Biochemist: A phenylalanine sits among tyrosines on the strands of our target, an ArnR1-like winged helix-turn-helix domain-containing protein from Candidatus Thorarchaeota.

The target sequence is MDFILQPSVWGILMELKWGDRFERDLIEKIPQEGIAFDEIRDRLLELGLVYRFRGGQNSPYLCLTDKGQLLMDRLIQAQDILDSDDSI

The 63-residue minibinder starts as GPSEEEVIAAMREFAREVQRNESEEEFRRKVDELVRFARRNGFDDYTYEDAEEVLEQFRRNAQ

This is the structural model for those sequences.
């Protein structure tokens, strides 16, 4: 869980939740400091959370697996609970 | 024609049809179909290895 909640990892997963992305576009969103993008990608692949495609001109492309989609749905629901309160 | 992103999305949807328990013949047919689809839609240098790599990922993660 600690890995997924790191800001750069969470940011990548949130981008993928809303649509498939080229790796080059995801790299632009990662802070210069912290975990390197290649390490994040490889860990997400190991966890079975993403698929990696080769696009045209050797352009790597990522999308969420069904497992990754379900995980993000649950985590977003949990975040919504934390952001809502009993002040109905 | 469709954009690069649209072609990749279609290839992803095609790859989702892979079954974990399908025969090797069925798997090879899907590899061939994916290569033909990619090349027809502007990915002229897409190889059988590229397609196998993608479809194996989906086969491993199939329910």
């Amino acid at each position: 869980m600690d890995f997924i909640l790191q800001p750069s990892v969470w940011g990548i997963l949130m981008e993928l939740k809303w649509g498939d992305r080229f790796e080059r576009d995801l790299i632009e969103k990662i802070p210069q400091e912290g975990i390197a993008f290649d390490e994040i990608r490889d860990r997400l692949l190991e966890l079975g959370l993403v698929y990696r495609f080769r696009g045209g001109q050797n352009s790597p492309y990522l999308c969420l697996t069904d497992k990754g989609q379900l995980l993000m749905d649950r985590l977003i629901q949990a975040q919504d609970i934390l952001d809502s309160d009993d002040s109905i | 024609g469709p954009s690069e992103e649209e072609v990749i999305a279609a290839m992803r949807e095609f790859a989702r049809e892979v079954q974990r328990n399908e025969s090797e013949e069925e798997f090879r047919r899907k590899v061939d179909e994916l290569v033909r689809f990619a090349r027809r839609n502007g990915f002229d240098d897409y190889t059988y290895e590229d397609a196998e790599e993608v479809l194996e990922q989906f086969r491993r993660n199939a329910q």

Structural biologist: All structures and outcomes here are computed, not measured. That starting design is our baseline, and it has no reliable pose, so its residues have no assignable contacts.

Biochemist: Would tryptophan, histidine and tyrosine in place of the binder's Phe43, Tyr46 and Phe58 change binding?

Structural biologist: Yes, it is predicted to weaken. The first two lie in a loop and the third in helix 3, but no pose emerges to explain the loss.

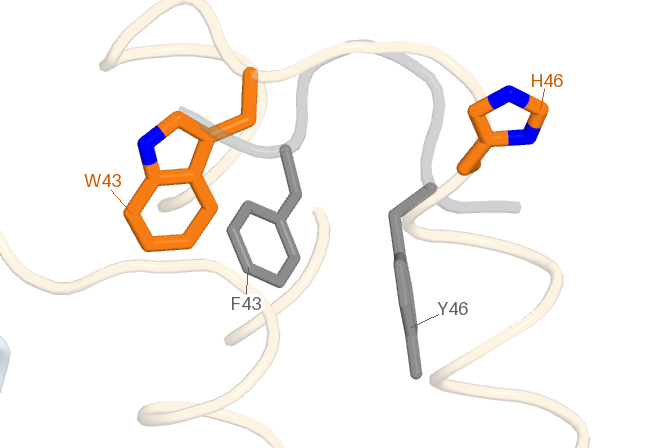
Trp43 and His46, with the old binder overlaid and no target residue near enough to draw; close-ups show old side chains gray, new ones orange and target residues blue. Dashes in these pictures mark polar contacts in a single prediction; a bond that most other predictions lack is treated as absent in the text.

Biochemist: Is leucine in place of loop residue Asp45, with lysine in place of Phe58, likely to hurt?

Structural biologist: Yes, the prediction worsens, and the placement stays uncertain.

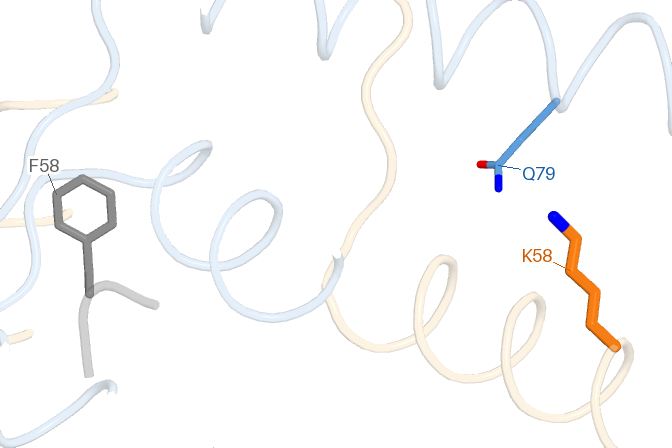
Lysine replacing Phe58, old binder overlaid, with target Gln79.

Biochemist: What's the verdict on aspartate in place of Glu5 and glutamine in place of Arg12, both in helix 1?

Structural biologist: Unfavorable: weaker predicted binding, with no dependable contacts to interpret.

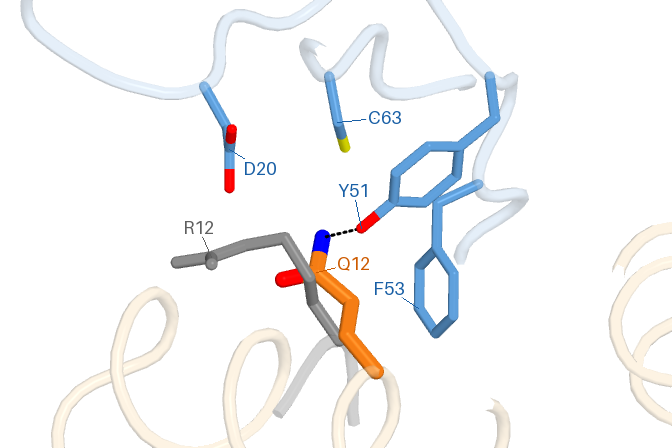
Glutamine replacing Arg12, with target Asp20, Tyr51, Phe53 and Cys63.

Biochemist: What is the net effect of alanine in place of Glu4, in helix 1, and methionine in place of Phe43?

Structural biologist: A computed loss. This variant also fails to settle on the target.

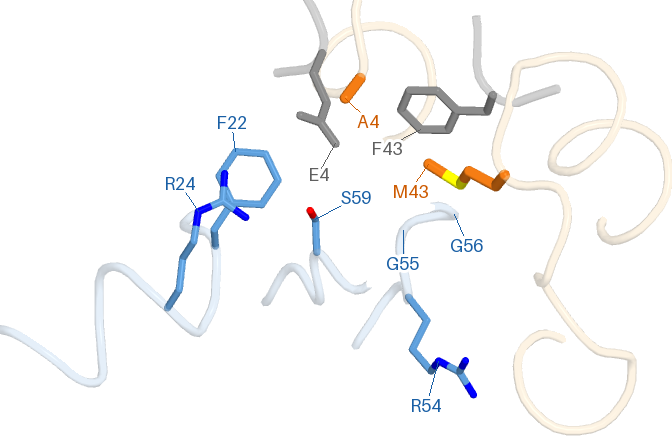
Ala4 and Met43, with target Phe22, Arg24 and Arg54 among the residues drawn.

Biochemist: Is leucine in place of Phe58, by itself, bad news?

Structural biologist: No, it's predicted to be about neutral. The position stays hydrophobic, and the pose stays unresolved.

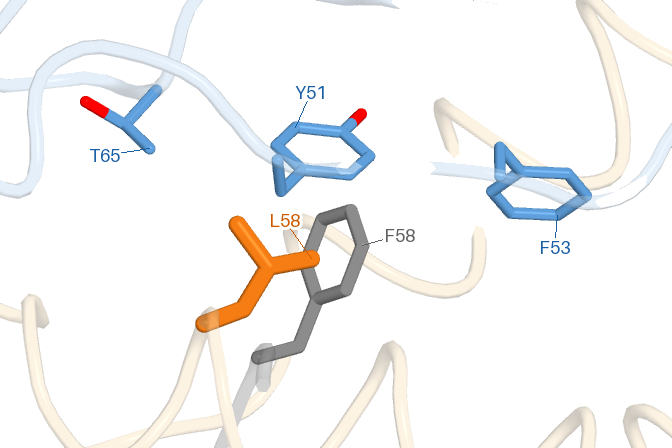
Leucine replacing Phe58, with target Tyr51, Phe53 and Thr65.

Biochemist: Could lysines in place of Glu5 and Arg16, plus glutamine in place of Phe58, boost binding?

Structural biologist: No, they are expected to reduce it. Without a trustworthy pose I can't say why, and the starting design remains the baseline.

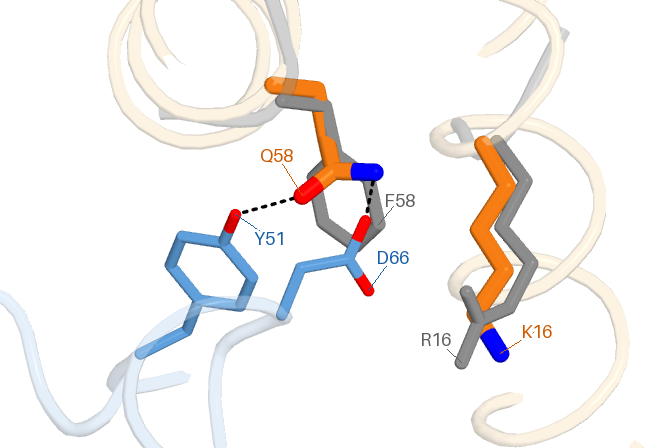
Gln58 and Lys16, old binder overlaid, with target Tyr51 and Asp66.

Biochemist: Would lysine in place of Arg12 and asparagine in place of the terminal Gln63 make a difference?

Structural biologist: Yes, predicted binding is stronger, and this becomes the baseline. A pose now appears: Lys12 forms a salt bridge with the target's Asp20 and lies against its Phe53 and Cys63, while Asn63 only grazes target Asp66. Lysine's charged tip and hydrocarbon stem plausibly suit that mixed patch, though the two substitutions share the credit.

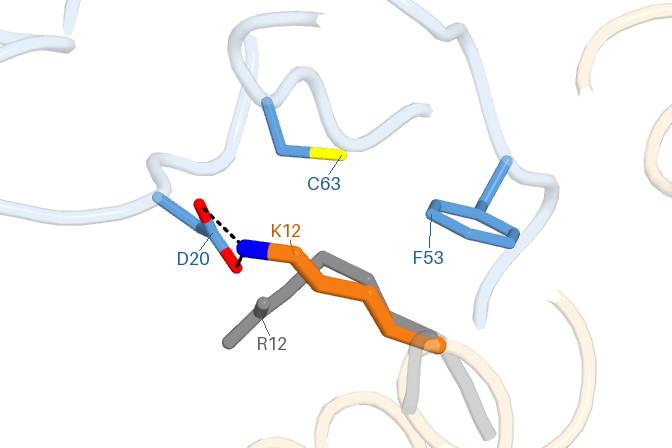
Lysine replacing Arg12, with target Asp20, Phe53 and Cys63.

Biochemist: Ile8, in helix 1, touches the target's Phe22, Gly55 and Tyr61. Is tyrosine in its place likely to hurt?

Structural biologist: No, it should help greatly, by the prediction, and it joins the baseline. Tyr8 nestles against target Phe22, Phe53 and Tyr61 and hydrogen-bonds to the backbone of Gly55 and Ser59. Its ring probably fills the aromatic cluster better, while its hydroxyl can anchor the neighboring loop.

The binder's Glu4 also gains a salt bridge with target Arg24 and a hydrogen bond to Asn58. Binder Glu4 and Phe43 lose touch with target Gly56, and binder Arg16 gives up its salt bridge to Asp66.

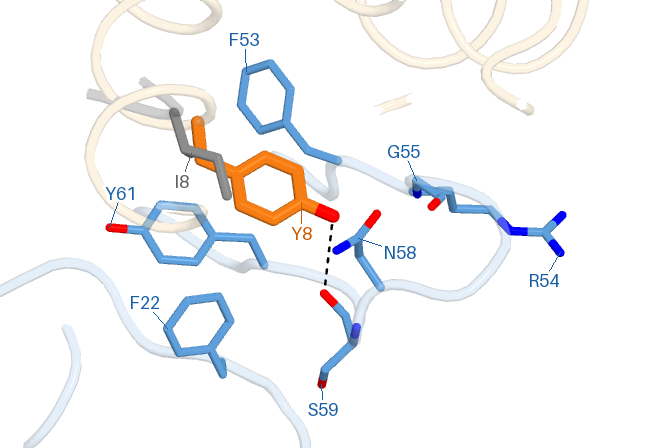
Tyrosine replacing Ile8, with target Phe22, Phe53, Gly55, Ser59 and Tyr61 among the residues drawn.

Biochemist: The binder's Glu22, in a loop, has no lasting target contact. What's the verdict on alanine in its place?

Structural biologist: Unfavorable: modelled binding weakens. Alanine makes no steady contact either, so the interface doesn't explain it.

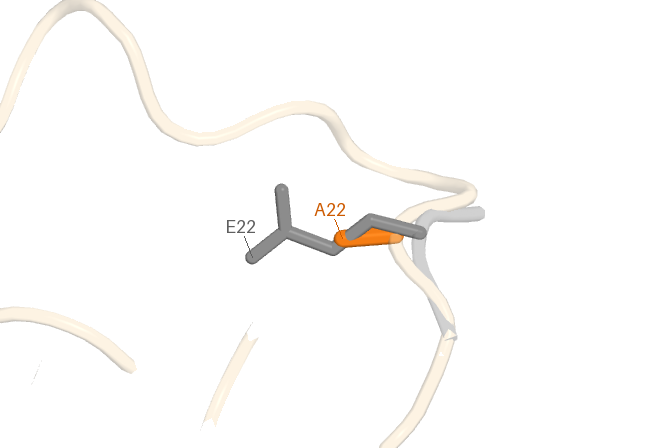
Alanine replacing Glu22, with no target residue close enough to draw.

Biochemist: Tyr8 sits in the aromatic cluster, Lys12 pairs with target Asp20, and Phe43 rests on target Gly55 and Asn58. What is the net effect of isoleucine, arginine and methionine in their respective places?

Structural biologist: A large predicted loss, and the pose is no longer reliable. Undoing both helix 1 substitutions probably matters, but methionine's share can't be separated.

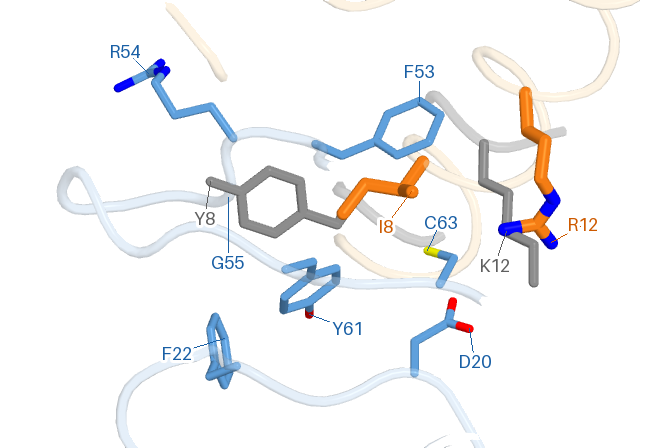
Ile8 and Arg12, with target Asp20, Phe22, Phe53 and Tyr61 among the residues drawn.

Biochemist: Glu5 leans on the target's Phe22. Is alanine in its place bad news?

Structural biologist: No, the prediction is essentially level, so the baseline stands. Ala5 still reaches Phe22, suggesting the carboxylate is dispensable. Elsewhere, binder Glu53 gains a salt bridge with target Arg54.

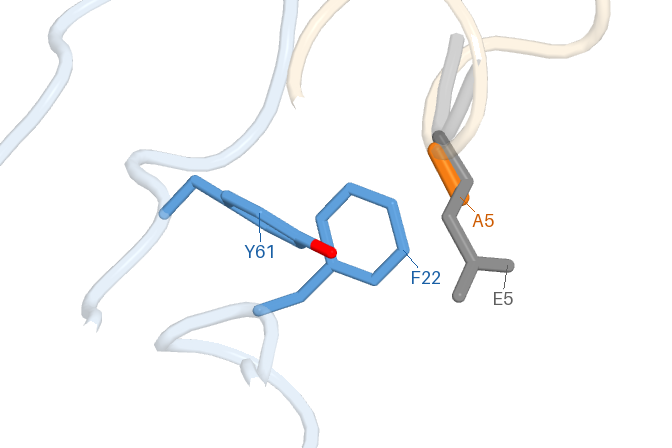
Alanine replacing Glu5, with target Phe22 and Tyr61.

Biochemist: Lys12 touches the target's Asp20, Phe53 and Cys63. Could arginine in its place, alone, boost binding?

Structural biologist: No, computed binding falls. Arginine keeps the salt bridge and the same neighbors, so the contacts don't account for it. Its broader head may fit less well; positive charge alone apparently isn't the whole requirement.

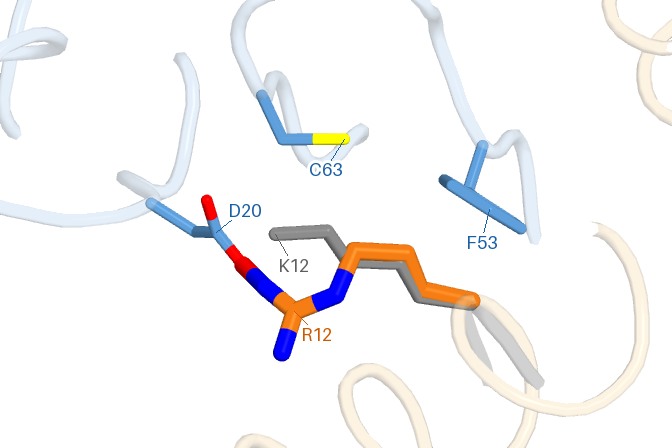
Arginine replacing Lys12, with target Asp20, Phe53 and Cys63.

Biochemist: Gln57, in helix 3, lies against the target's Tyr51. Would phenylalanine in its place change things?

Structural biologist: Yes, predicted binding is much weaker. Phe57 touches target Tyr51 and Thr65, and binder Glu53 pairs with target Arg52. But three binder residues lose contacts: Lys12 with target Cys63, Phe58 with Phe53, and Asn61 with Tyr51. The rigid ring may push its neighbors off the strands.

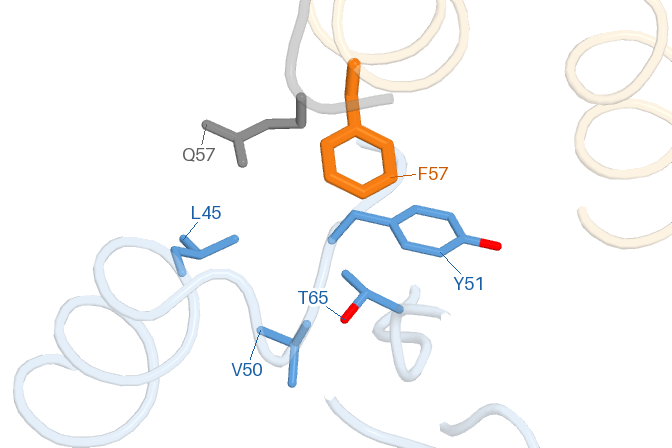
Phenylalanine replacing Gln57, with target Leu45, Val50, Tyr51 and Thr65.

Biochemist: Phe43 meets the target's Gly55 and Asn58. Is tryptophan in its place likely to hurt?

Structural biologist: No, modelled binding stays about the same, and we keep phenylalanine. Trp43 touches the same pair, so the larger ring seems to add little. Target Arg54 gains a salt bridge from binder Glu53 but loses contact with binder Tyr46.

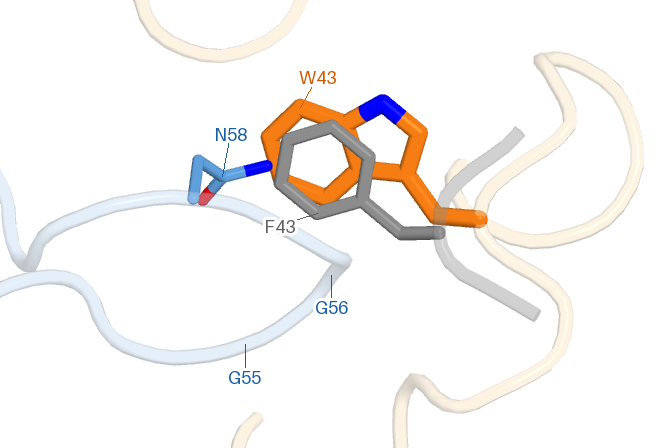
Tryptophan replacing Phe43, with target Gly55, Gly56 and Asn58.

Biochemist: Met11, Lys12 and Phe58 all touch the target's Phe53, with Lys12 also reaching its Asp20 and Cys63, and Phe58 its Tyr51. What's the verdict on isoleucine, serine and tyrosine in their respective places?

Structural biologist: Very unfavorable: far weaker predicted binding, with no credible pose. Serine cannot form the salt bridge, and the packing around target Phe53 is probably disturbed, but no single substitution can be blamed.

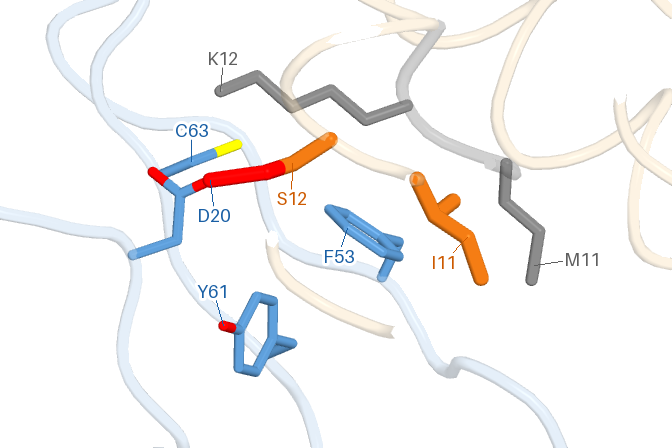
Ser12 and Ile11, with target Asp20, Phe53, Tyr61 and Cys63.

Biochemist: Glu5 touches target Phe22; in helix 3, Glu52 has no steady partner and Glu53 just brushes target Arg54. What is the net effect of alanine, leucine and aspartate in their respective places?

Structural biologist: A predicted gain, and all three are kept. Ala5 stays on Phe22, Leu52 has no regular contact, and Asp53 lies against Arg54 in a salt bridge. Alanine alone was neutral, which points toward the other two. The shorter acid may hold Arg54 better, but that is uncertain, since Glu53 formed this bridge in other variants without benefit.

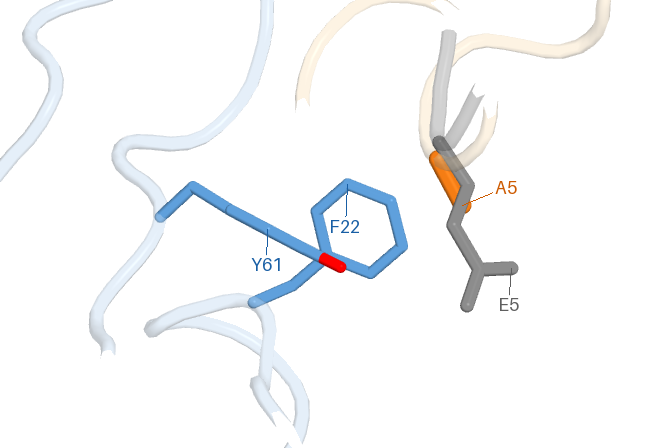
Alanine replacing Glu5, with target Phe22 and Tyr61.

Biochemist: Which design comes out best overall?

Structural biologist: That one, with Ala5, Tyr8, Lys12, Leu52, Asp53 and Asn63. It is predicted to bind far better than the start, through a confidently modelled interface.

Its sequence is GPSEAEVYAAMKEFAREVQRNESEEEFRRKVDELVRFARRNGFDDYTYEDALDVLEQFRRNAN

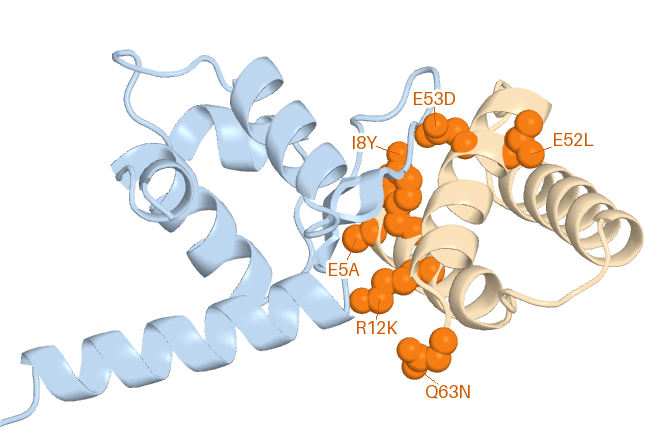
The final complex, target pale blue and binder pale orange, with side chains that differ from the start as orange spheres.

Biochemist: So what does this target want from a binder?

Structural biologist: On helix 1, the predictions favor tyrosine at position 8, packed among the target's Phe22, Phe53 and Tyr61 and hydrogen-bonded to its Ser59 backbone. At position 12 they favor lysine over arginine, facing target Asp20. Position 5 can be small, and position 43, in the loop, accepts either phenylalanine or tryptophan.

Other contacts come from the final model and weren't tested singly. The binder's hydrophobic Met11, Val54 and Phe58 surround target Phe53. Its acidic Glu4 pairs with target Arg24, and its Asp50 and Asp53 with target Arg54.

At position 57, the predictions favor glutamine, which lies on target Tyr51 and hydrogen-bonds to the Arg52 backbone. They argue against phenylalanine there, against altering several residues around target Phe53 at once, and against assuming that a residue away from the interface, like the binder's Glu22, is free to change.